# Reading a helical minibinder against a MinD/ParA family protein, mutation by mutation

The surface this binder covers is a patch of neighbouring helices and loops, with a greasy middle and charged residues of both signs around it. The target is a MinD/ParA family protein from Nitrososphaerota, and the binder is a 93-residue helical minibinder. Every structure and every binding effect described here was computed; nothing was measured in a lab.

Target sequence: MTLNIAVHSFKGGTGKSTITANLAVLLALEGRRVGVLDLDLAGPGLHVLFEMTPDEIKHTLNDYLLGLCSSEDIAIDLTEKMNLKQGSLVFVPASFKAEDIIKVLSKGYEIGMFRDALAVISRLHRLDYMIIDTHPGIEKSTLVSMGICDMNIIISRMDSQDIFGTGVMLEVTRVLEKPQILIANMIPPGVDKEKVRARLETLFNAKVITAIPFYTEILRALSSEVFVLKNPNHDFSTALRPAIEALEVKANLP

Starting binder sequence: DRDFDDILELIFNRDGFDPLLKIMRKMVSVTGDDDSDEDDFDDIDEEFESLAKEIEKLRKQSDDEDEKKALQLLLKIVKRLQKFFERQIKAMQ

Structure prediction before any mutation:
Amino acid sequence: MTLNIAVHSFKGGTGKSTITANLAVLLALEGRRVGVLDLDLAGPGLHVLFEMTPDEIKHTLNDYLLGLCSSEDIAIDLTEKMNLKQGSLVFVPASFKAEDIIKVLSKGYEIGMFRDALAVISRLHRLDYMIIDTHPGIEKSTLVSMGICDMNIIISRMDSQDIFGTGVMLEVTRVLEKPQILIANMIPPGVDKEKVRARLETLFNAKVITAIPFYTEILRALSSEVFVLKNPNHDFSTALRPAIEALEVKANLP
Amino acid sequence: DRDFDDILELIFNRDGFDPLLKIMRKMVSVTGDDDSDEDDFDDIDEEFESLAKEIEKLRKQSDDEDEKKALQLLLKIVKRLQKFFERQIKAMQ
């Protein structure tokens, strides 16, 4: 049984795609079979983090949703590229070509087609986890992913607008009766992350599974690599551990 | 569950969901703007109340059980977000 996980943020620039890619790779490094899917159809970025070349991408999620290929054609095996010895990683890209973006956004797609693709890809690759990177903000596709996924991870920074938007997302997941966890990210230097955690937990009446400081090293990577591959013992990688543990607890519940 | 997913489809593809998205965008805009005042907050609260009343009216008029369930879920979302907004405004005062 595959655990489907949607990763959300209210604003862009929260490090959501970075956290998504690094969580997926950490799980795969521990021997899990992991899928990662870019659902940010308006502004995809995971292909940059995975260092994909055009020749490596034949079909995208856009192609499938437009009826141009089967769901069996859109997952790309990155296991060898990421030098994974025990686990596996497959990637479902979104198109960054303007015409493909416009077509899927203007035509729309059926929720059932998206859910069917998740099921097919999960069976074909025997996935333990499917981690879905969503478009930032509050929109139809974000709310759909909240409802169909088994777990929702919400990334928040400390600014007041992002905190408020995070609260909106939490209220929606509660009505949908879907589990959620929070990650506080990019905590400024000199700010006590444990005080931030405690304050946000009180404010949201929700668990903040980890609070991650801002790391210059991650900014220096320019969102163009999966940081944990070369830095498995860095504090950033360690800070993601509680989220991995929470996902594995959820995956083992009946 | 497949029945729950069908209800989600009805909610998210209906025209009634778009008014909720508009209120949500306004709500976020107003709370992030230091120049917002009590009239802006009252307008948003009234929009929530008006939407809730319209959804309840549509639910009572419907003969379709799946549509009634979808409208009930949408109504729960609208009411929960209105209460959340009211709590946040109270905390700012």

On the target, the greasy part includes Ile111, Leu143, Val144, Phe164, Val168, Val172 and Val175. The charges include Arg115, Lys140, Glu171, Arg174 and Glu177. The binder met them with helices 1, 2 and 4. Each mutant below was built on the incumbent, meaning the best design so far.

## L73Q, F84Y and Q88D

The predicted change in binding for this triple mutant was a decrease, so the incumbent stayed. All three sites are on helix 4. Binder Phe84 had packed against the target's Phe164, Gly167, Val168 and Glu171; Tyr84 lost Phe164's side chain but hydrogen-bonded to its backbone. Gln73 lost Leu73's contact with Leu176, and Asp88 only grazed Phe164. Putting polar or charged groups against greasy residues probably cost something, but the three can't be separated.

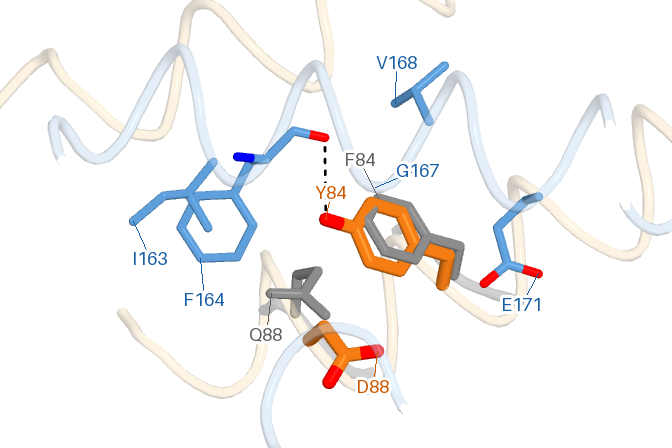
Close-up of F84Y and Q88D, with the old side chains in gray, the new ones in orange, and the target's Phe164, Gly167, Val168 and Glu171 among the residues in blue. Only one of the repeated predictions is pictured each time, with dashes for its possible hydrogen bonds; only those that persist from model to model count as bonds in the text.

## V28I

The short version for V28I: likely no change in binding, and the incumbent stayed. Position 28 is on helix 2, where Val28 touched the target's Phe10, Gln161 and Phe164. Ile28 touched the same three. One extra carbon on an already greasy side chain presumably altered too little to matter.

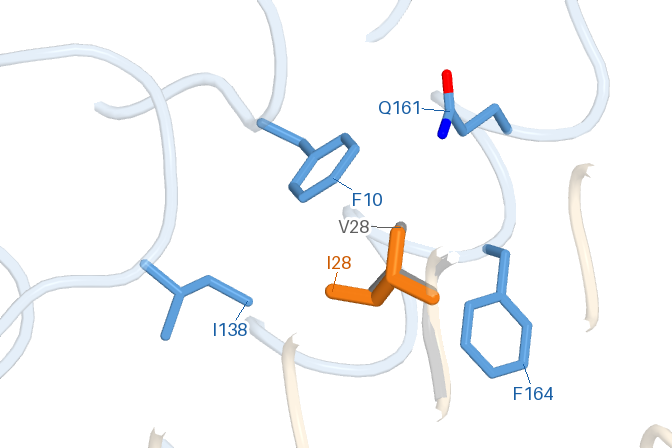
Close-up of V28I beside the target's Phe10, Ile138, Gln161 and Phe164.

## G32S

In simulations of the complex with the target, the G32S mutant was predicted to bind about as favorably as the incumbent, which was kept. Gly32, on helix 2, had no steady contact with the target, and Ser32 managed only a glancing one with Gln161. A small polar group at the margin likely had little to offer.

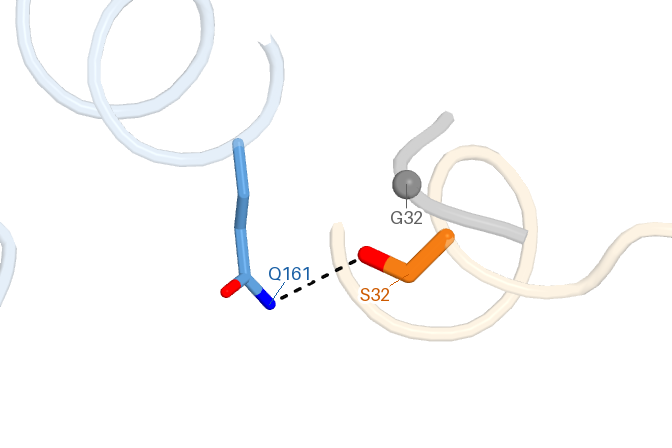
Close-up of G32S and the target's Gln161.

## R80Q

Predicted change in binding for R80Q: none, so Arg80 stayed. On helix 4, Arg80 packed along the target's Glu171, Arg174 and Val175 and formed a salt bridge with Glu171, though it also sat near the like charge of Arg174. Gln80 kept contact with Glu171 and Val175 and hydrogen-bonded to Glu171. Losing the salt bridge may have been offset by losing the repulsion.

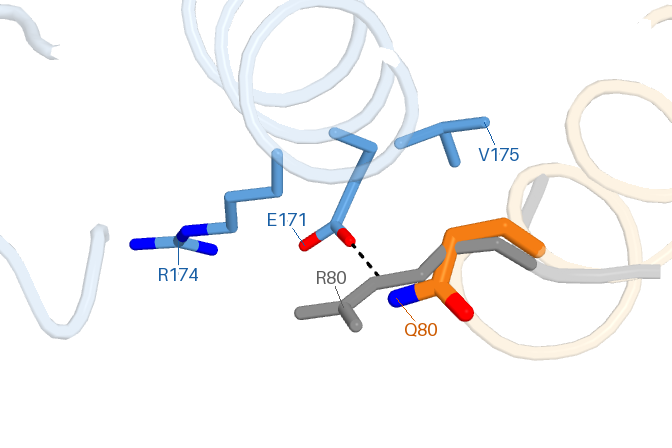
Close-up of R80Q with the target's Glu171, Arg174 and Val175.

## K76R

For K76R, the short version is likely no change in binding; the mutation was not carried forward. Lys76, on helix 4, had only brushed the target's Val175. Arg76 packed on Val175, hydrogen-bonded to its backbone and formed a salt bridge with Glu177. On paper that is a clear gain, but charged groups give up water to pair, which may have cancelled it.

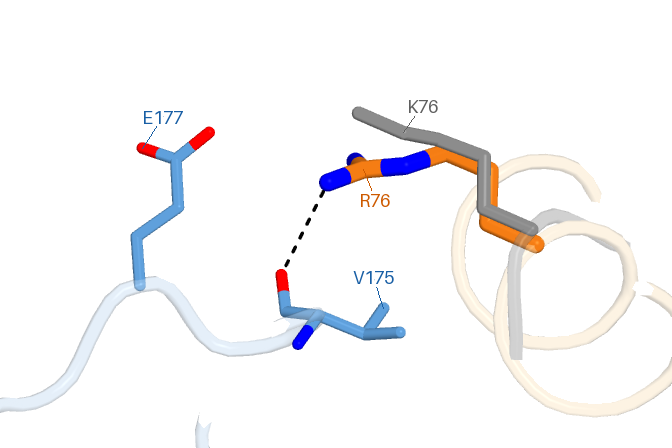
Close-up of K76R near the target's Val175 and Glu177.

## L21T, V28I and Q88N

In simulations with the target, this triple mutant was predicted to bind less favorably than the incumbent, which remained in place. On helix 2, Leu21 had packed on the target's Ile138 and Glu139, while Thr21 held no steady contact. Ile28 kept its old contacts and added Gly165 and Val168, and Asn88 still touched Phe164. V28I alone had been predicted neutral, so suspicion falls on L21T, the smaller and more polar replacement, though Q88N was never tested separately.

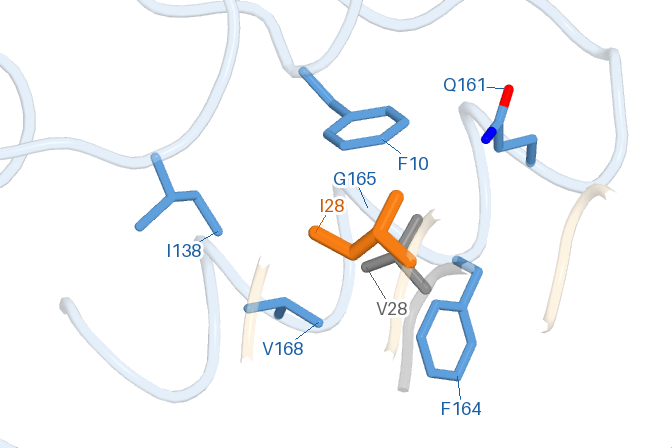
Close-up of V28I in this triple mutant, with the target's Phe10, Ile138, Gln161, Phe164, Gly165 and Val168.

## L21V

The predicted change in binding for L21V was none, and Leu21 stayed. The shorter Val21 only grazed the target's Ile138 and let go of Glu139. Nearby, binder Phe17 picked up Glu139 and Met24 picked up Val168. Those neighbours may have made up for the lost contact.

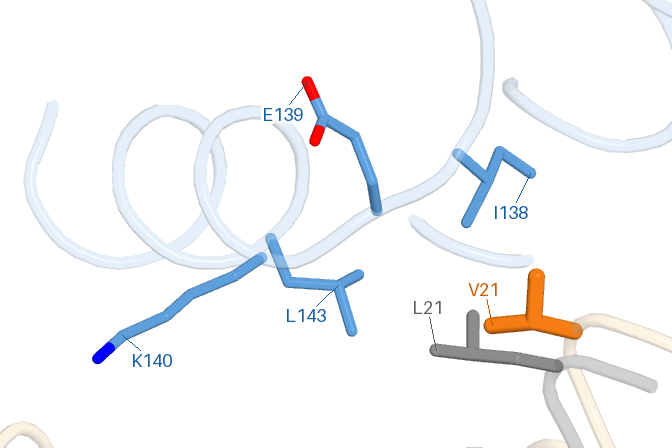
Close-up of L21V with the target's Ile138, Glu139, Lys140 and Leu143.

## F84L

The short version for F84L: likely no change in binding, so the incumbent kept Phe84. Leu84 still packed on the target's Phe164, Gly167 and Val168 but lost Glu171. Binder Arg87 also lost its salt bridge with Glu171. Leu is smaller than Phe but still greasy, which probably explains why the swap was tolerated.

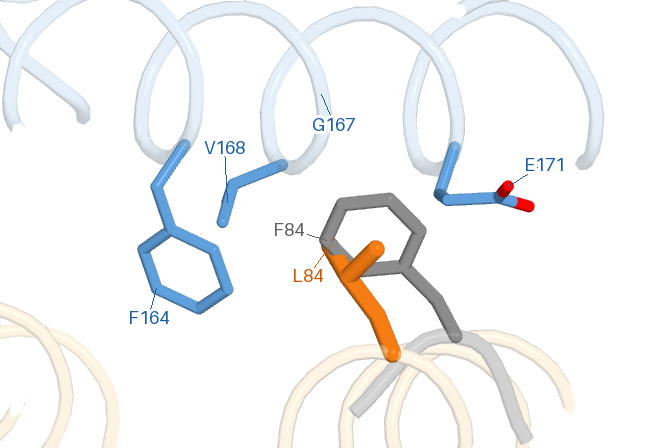
Close-up of F84L against the target's Phe164, Gly167, Val168 and Glu171.

## F4R, D5R and I77M

In simulations of the complex, this triple mutant was predicted to bind more favorably than the incumbent, and it became the new one. On helix 1, Phe4 had barely touched the target's Gly147 and Leu176; Arg4 packed on Leu176 and formed a salt bridge with Glu177. Asp5 gave up its salt bridge with Arg115, and Arg5 packed on Ile148, close to the like charge of Lys178. Binder Glu9 took over the pairing with Arg115. On helix 4, Met77 kept Ile77's contact with Val175 and added Leu176. The new charge pair at Glu177 may have helped, but no single mutation can be credited.

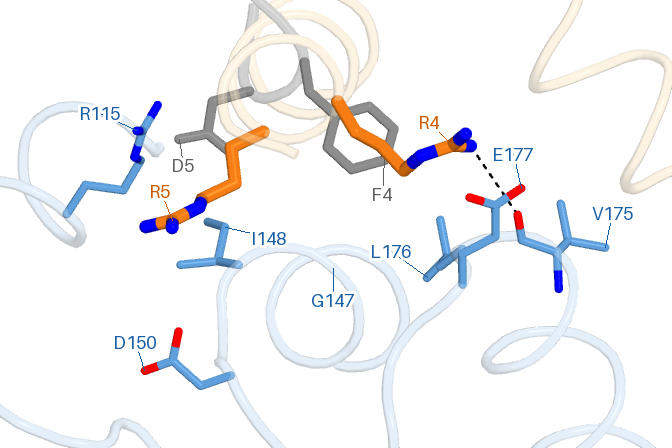
Close-up of F4R and D5R, with target residues including Arg115, Ile148, Leu176 and Glu177.

## E9D, R14L, L21I and V28I

Predicted change in binding for this quadruple mutant: an increase, and all four mutations were carried forward. Asp9 kept Glu9's salt bridge with the target's Arg115 and packed on that residue instead of Ile111. Ile21 held Lys140 and Leu143 but dropped Ile138 and Glu139. Ile28 kept Phe10 and Phe164 and added Val168. Residue 14, in a loop, had no steady target contact before or after. The contacts don't show which mutation mattered; V28I had looked neutral alone in the starting design.

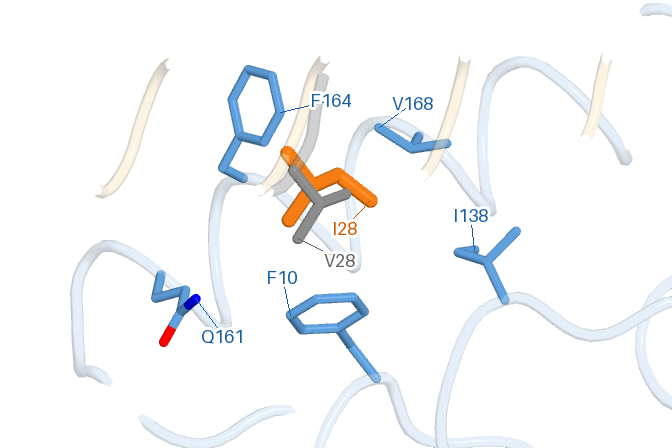
Close-up of V28I in this quadruple mutant, with the target's Phe10, Ile138, Gln161, Phe164 and Val168.

## E86Q

The short version for E86Q is likely no change in binding, and Glu86 stayed. This helix 4 position had no steady contact with the target as either Glu or Gln. Removing a charge that doesn't touch the target would be expected to do little.

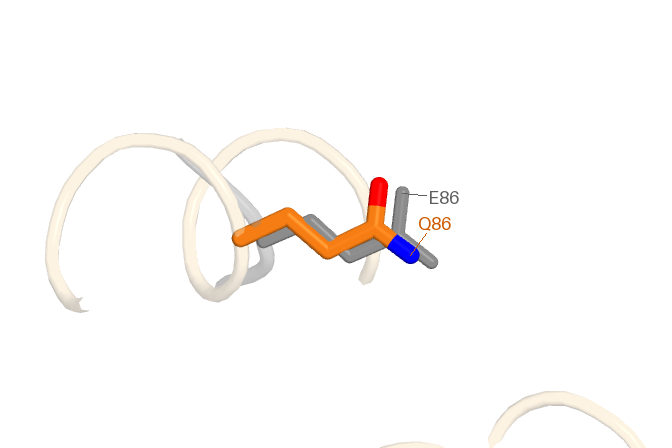
Close-up of E86Q, where no target residue is close enough to be drawn.

## D9Q, N13T, T31W and R80F

In simulations with the target, this quadruple mutant was predicted to bind far less favorably than the incumbent, which stayed. Gln9 swapped the salt bridge with the target's Arg115 for a hydrogen bond. Thr13 lost a faint touch on Ile111, and Trp31 still packed on Phe164, as Thr31 had. Phe80 kept Val175 but lost Glu171, salt bridge included. Two charge pairs vanished together, a plausible part of the drop. R80Q had also given up the Glu171 salt bridge without a predicted penalty, so that loss alone is a weak explanation.

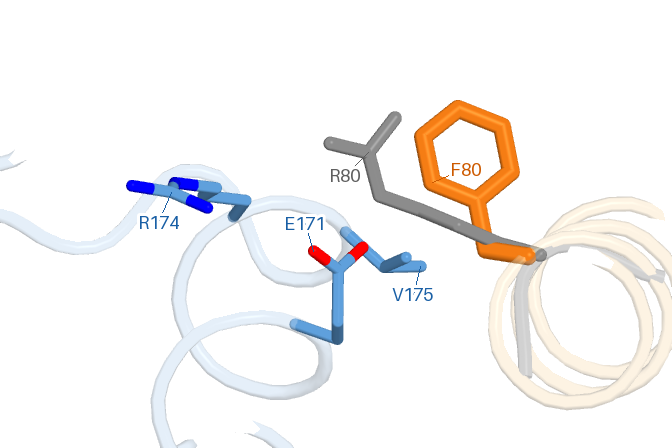
Close-up of R80F with the target's Glu171, Arg174 and Val175.

## F12W, K76I, M77L and F84S

The predicted change in binding for this quadruple mutant was a large decrease, and none of it was kept. Trp12 held all of Phe12's contacts, including the backbone hydrogen bond to the target's Lys140. Ile76 only grazed Val175, and Leu77 lost Leu176. Ser84 lost every steady contact Phe84 had made. A small polar side chain can't fill a greasy site, so F84S is the natural suspect, but it was not tested alone.

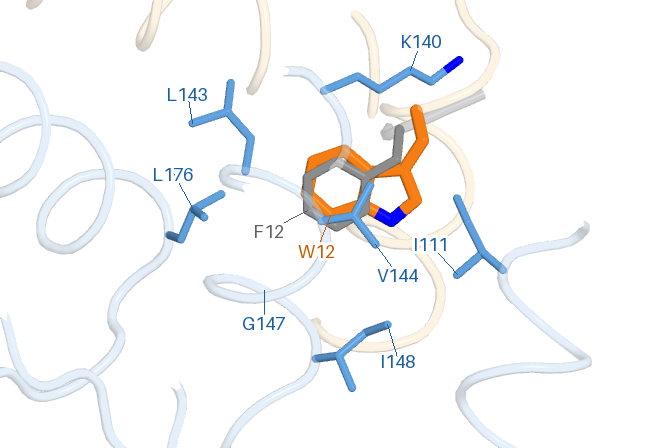
Close-up of F12W, with target residues including Ile111, Lys140, Leu143, Val144 and Gly147.

## T31L

The short version for T31L: likely better binding, and it became the new incumbent. On helix 2, both Thr31 and Leu31 packed on the target's Phe164. Around it, binder Met27 and Phe84 let go of Phe164, while Met24 reached Val168 and both Ile21 and Arg25 reached Ile138. As a single mutation, this one earns its own credit. Leu's larger, fully greasy side chain probably suits Phe164 better than Thr's.

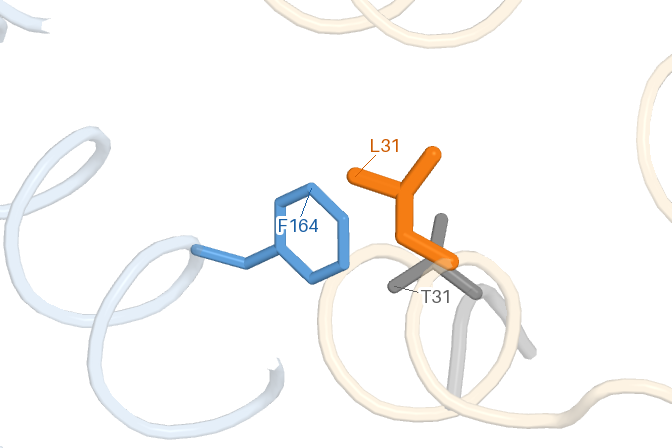
Close-up of T31L and the target's Phe164.

## R80H, Q88M and A91L

In simulations of the complex, this triple mutant was predicted to bind about as favorably as the incumbent, which was retained. His80 kept only Val175 of Arg80's contacts, losing the salt bridge with Glu171. Met88 still packed on Phe164, and Leu91 lightly touched the target's Leu203. Small gains and losses may have balanced, though the set can't be untangled.

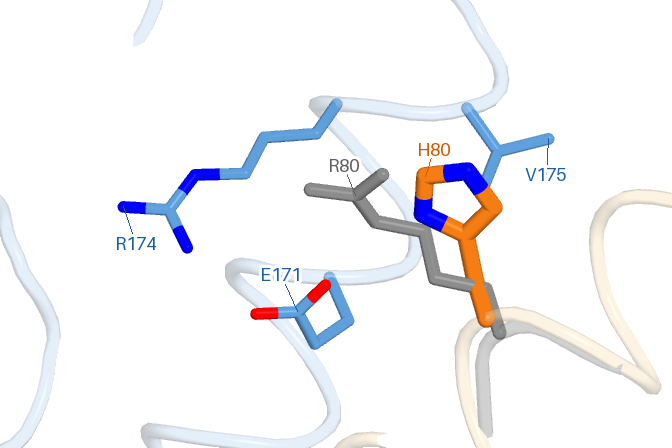
Close-up of R80H with the target's Glu171, Arg174 and Val175.

## D6R, L81E and I89V

Predicted change in binding for this triple mutant: none, so the incumbent stayed. Positions 6 and 89 had no steady target contact before or after. On helix 4, Glu81 still packed on the target's Val168 and Glu171, as Leu81 had. An acid beside Glu171 looks unfavorable, yet no net penalty was predicted, and the contacts don't say why.

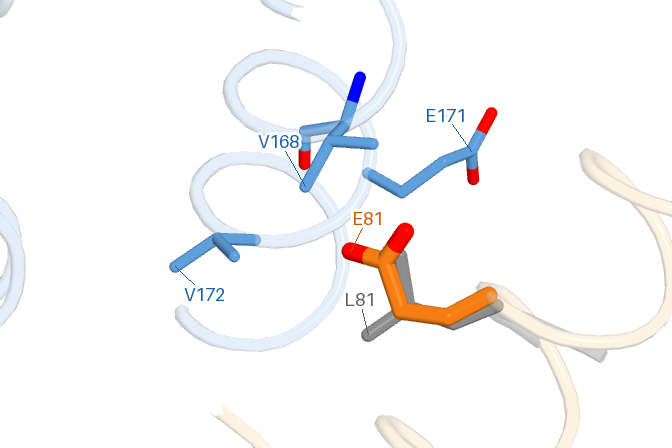
Close-up of L81E with the target's Val168, Glu171 and Val172.

## P19I, L81E and F85H

The short version for this triple mutant is likely worse binding, and the incumbent held. Glu81 kept Val168 but lost Glu171. Positions 19 and 85 had no steady target contact before or after, while binder Phe12 and Met24 both lost Leu143. L81E had also been in the neutral set just before, so it doesn't account for the drop by itself. The contacts leave the cause open.

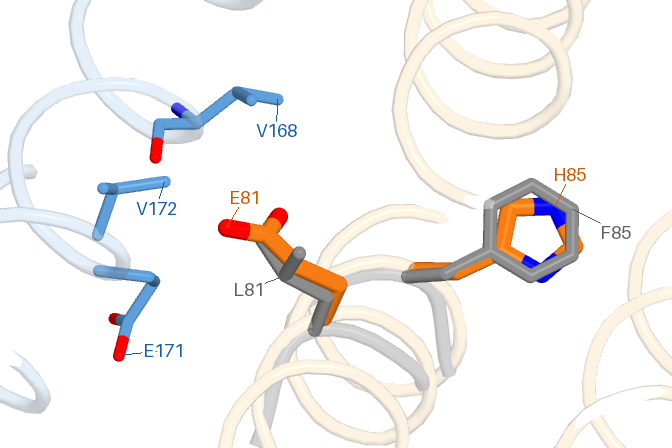
Close-up of L81E and F85H with the target's Val168, Glu171 and Val172.

## The best design

The overall best was the T31L mutant, which combined F4R, D5R, E9D, R14L, L21I, V28I, T31L and I77M. It was predicted to bind far better than the starting design, with a confidently modelled interface.

Best binder sequence: DRDRRDILDLIFNLDGFDPLIKIMRKMISVLGDDDSDEDDFDDIDEEFESLAKEIEKLRKQSDDEDEKKALQLLLKMVKRLQKFFERQIKAMQ

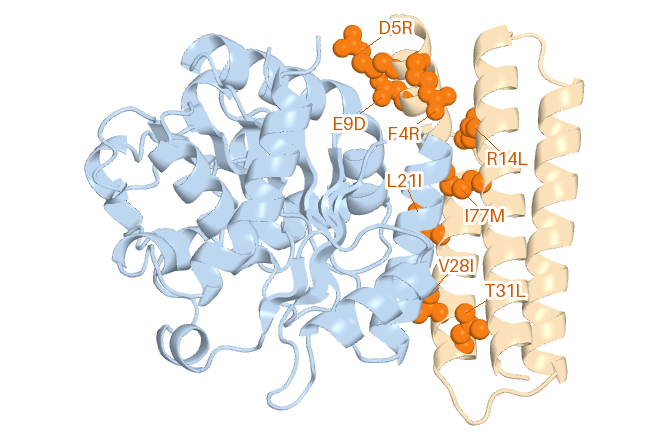
The whole final complex, with the target in pale blue, the binder in pale orange, and the side chains that differ from the start as orange spheres.

## What this target wants from a binder

The predictions favor a greasy core with charges placed around it. On helix 2, Leu31 against the target's Phe164 has the clearest support, because it was tested alone; Trp there appeared only in a set that did far worse. Position 28 accepts Val or Ile. Position 21 seems to want a greasy side chain: Leu and Val scored alike, Ile came in with an improving set, and Thr appeared in a losing one.

On helix 4, position 84 should stay greasy and reasonably large. Phe and Leu were predicted equivalent, while Tyr and Ser appeared only in losing sets. Met77 covers Val172, Val175 and Leu176, and arrived with an improving set.

Around the edge, the best design pairs Asp9 with Arg115 and Arg4 with Glu177. Those pairings look sensible, though neither was isolated. Position 80 is more forgiving: Gln was neutral alone and His neutral in a set, while Phe appeared only in a set that did far worse.

What to avoid, then, is small or polar side chains facing the greasy core, and probably trading away several edge charges at once. Extra contacts are no guarantee either: K76R gained a salt bridge and still wasn't predicted to bind better.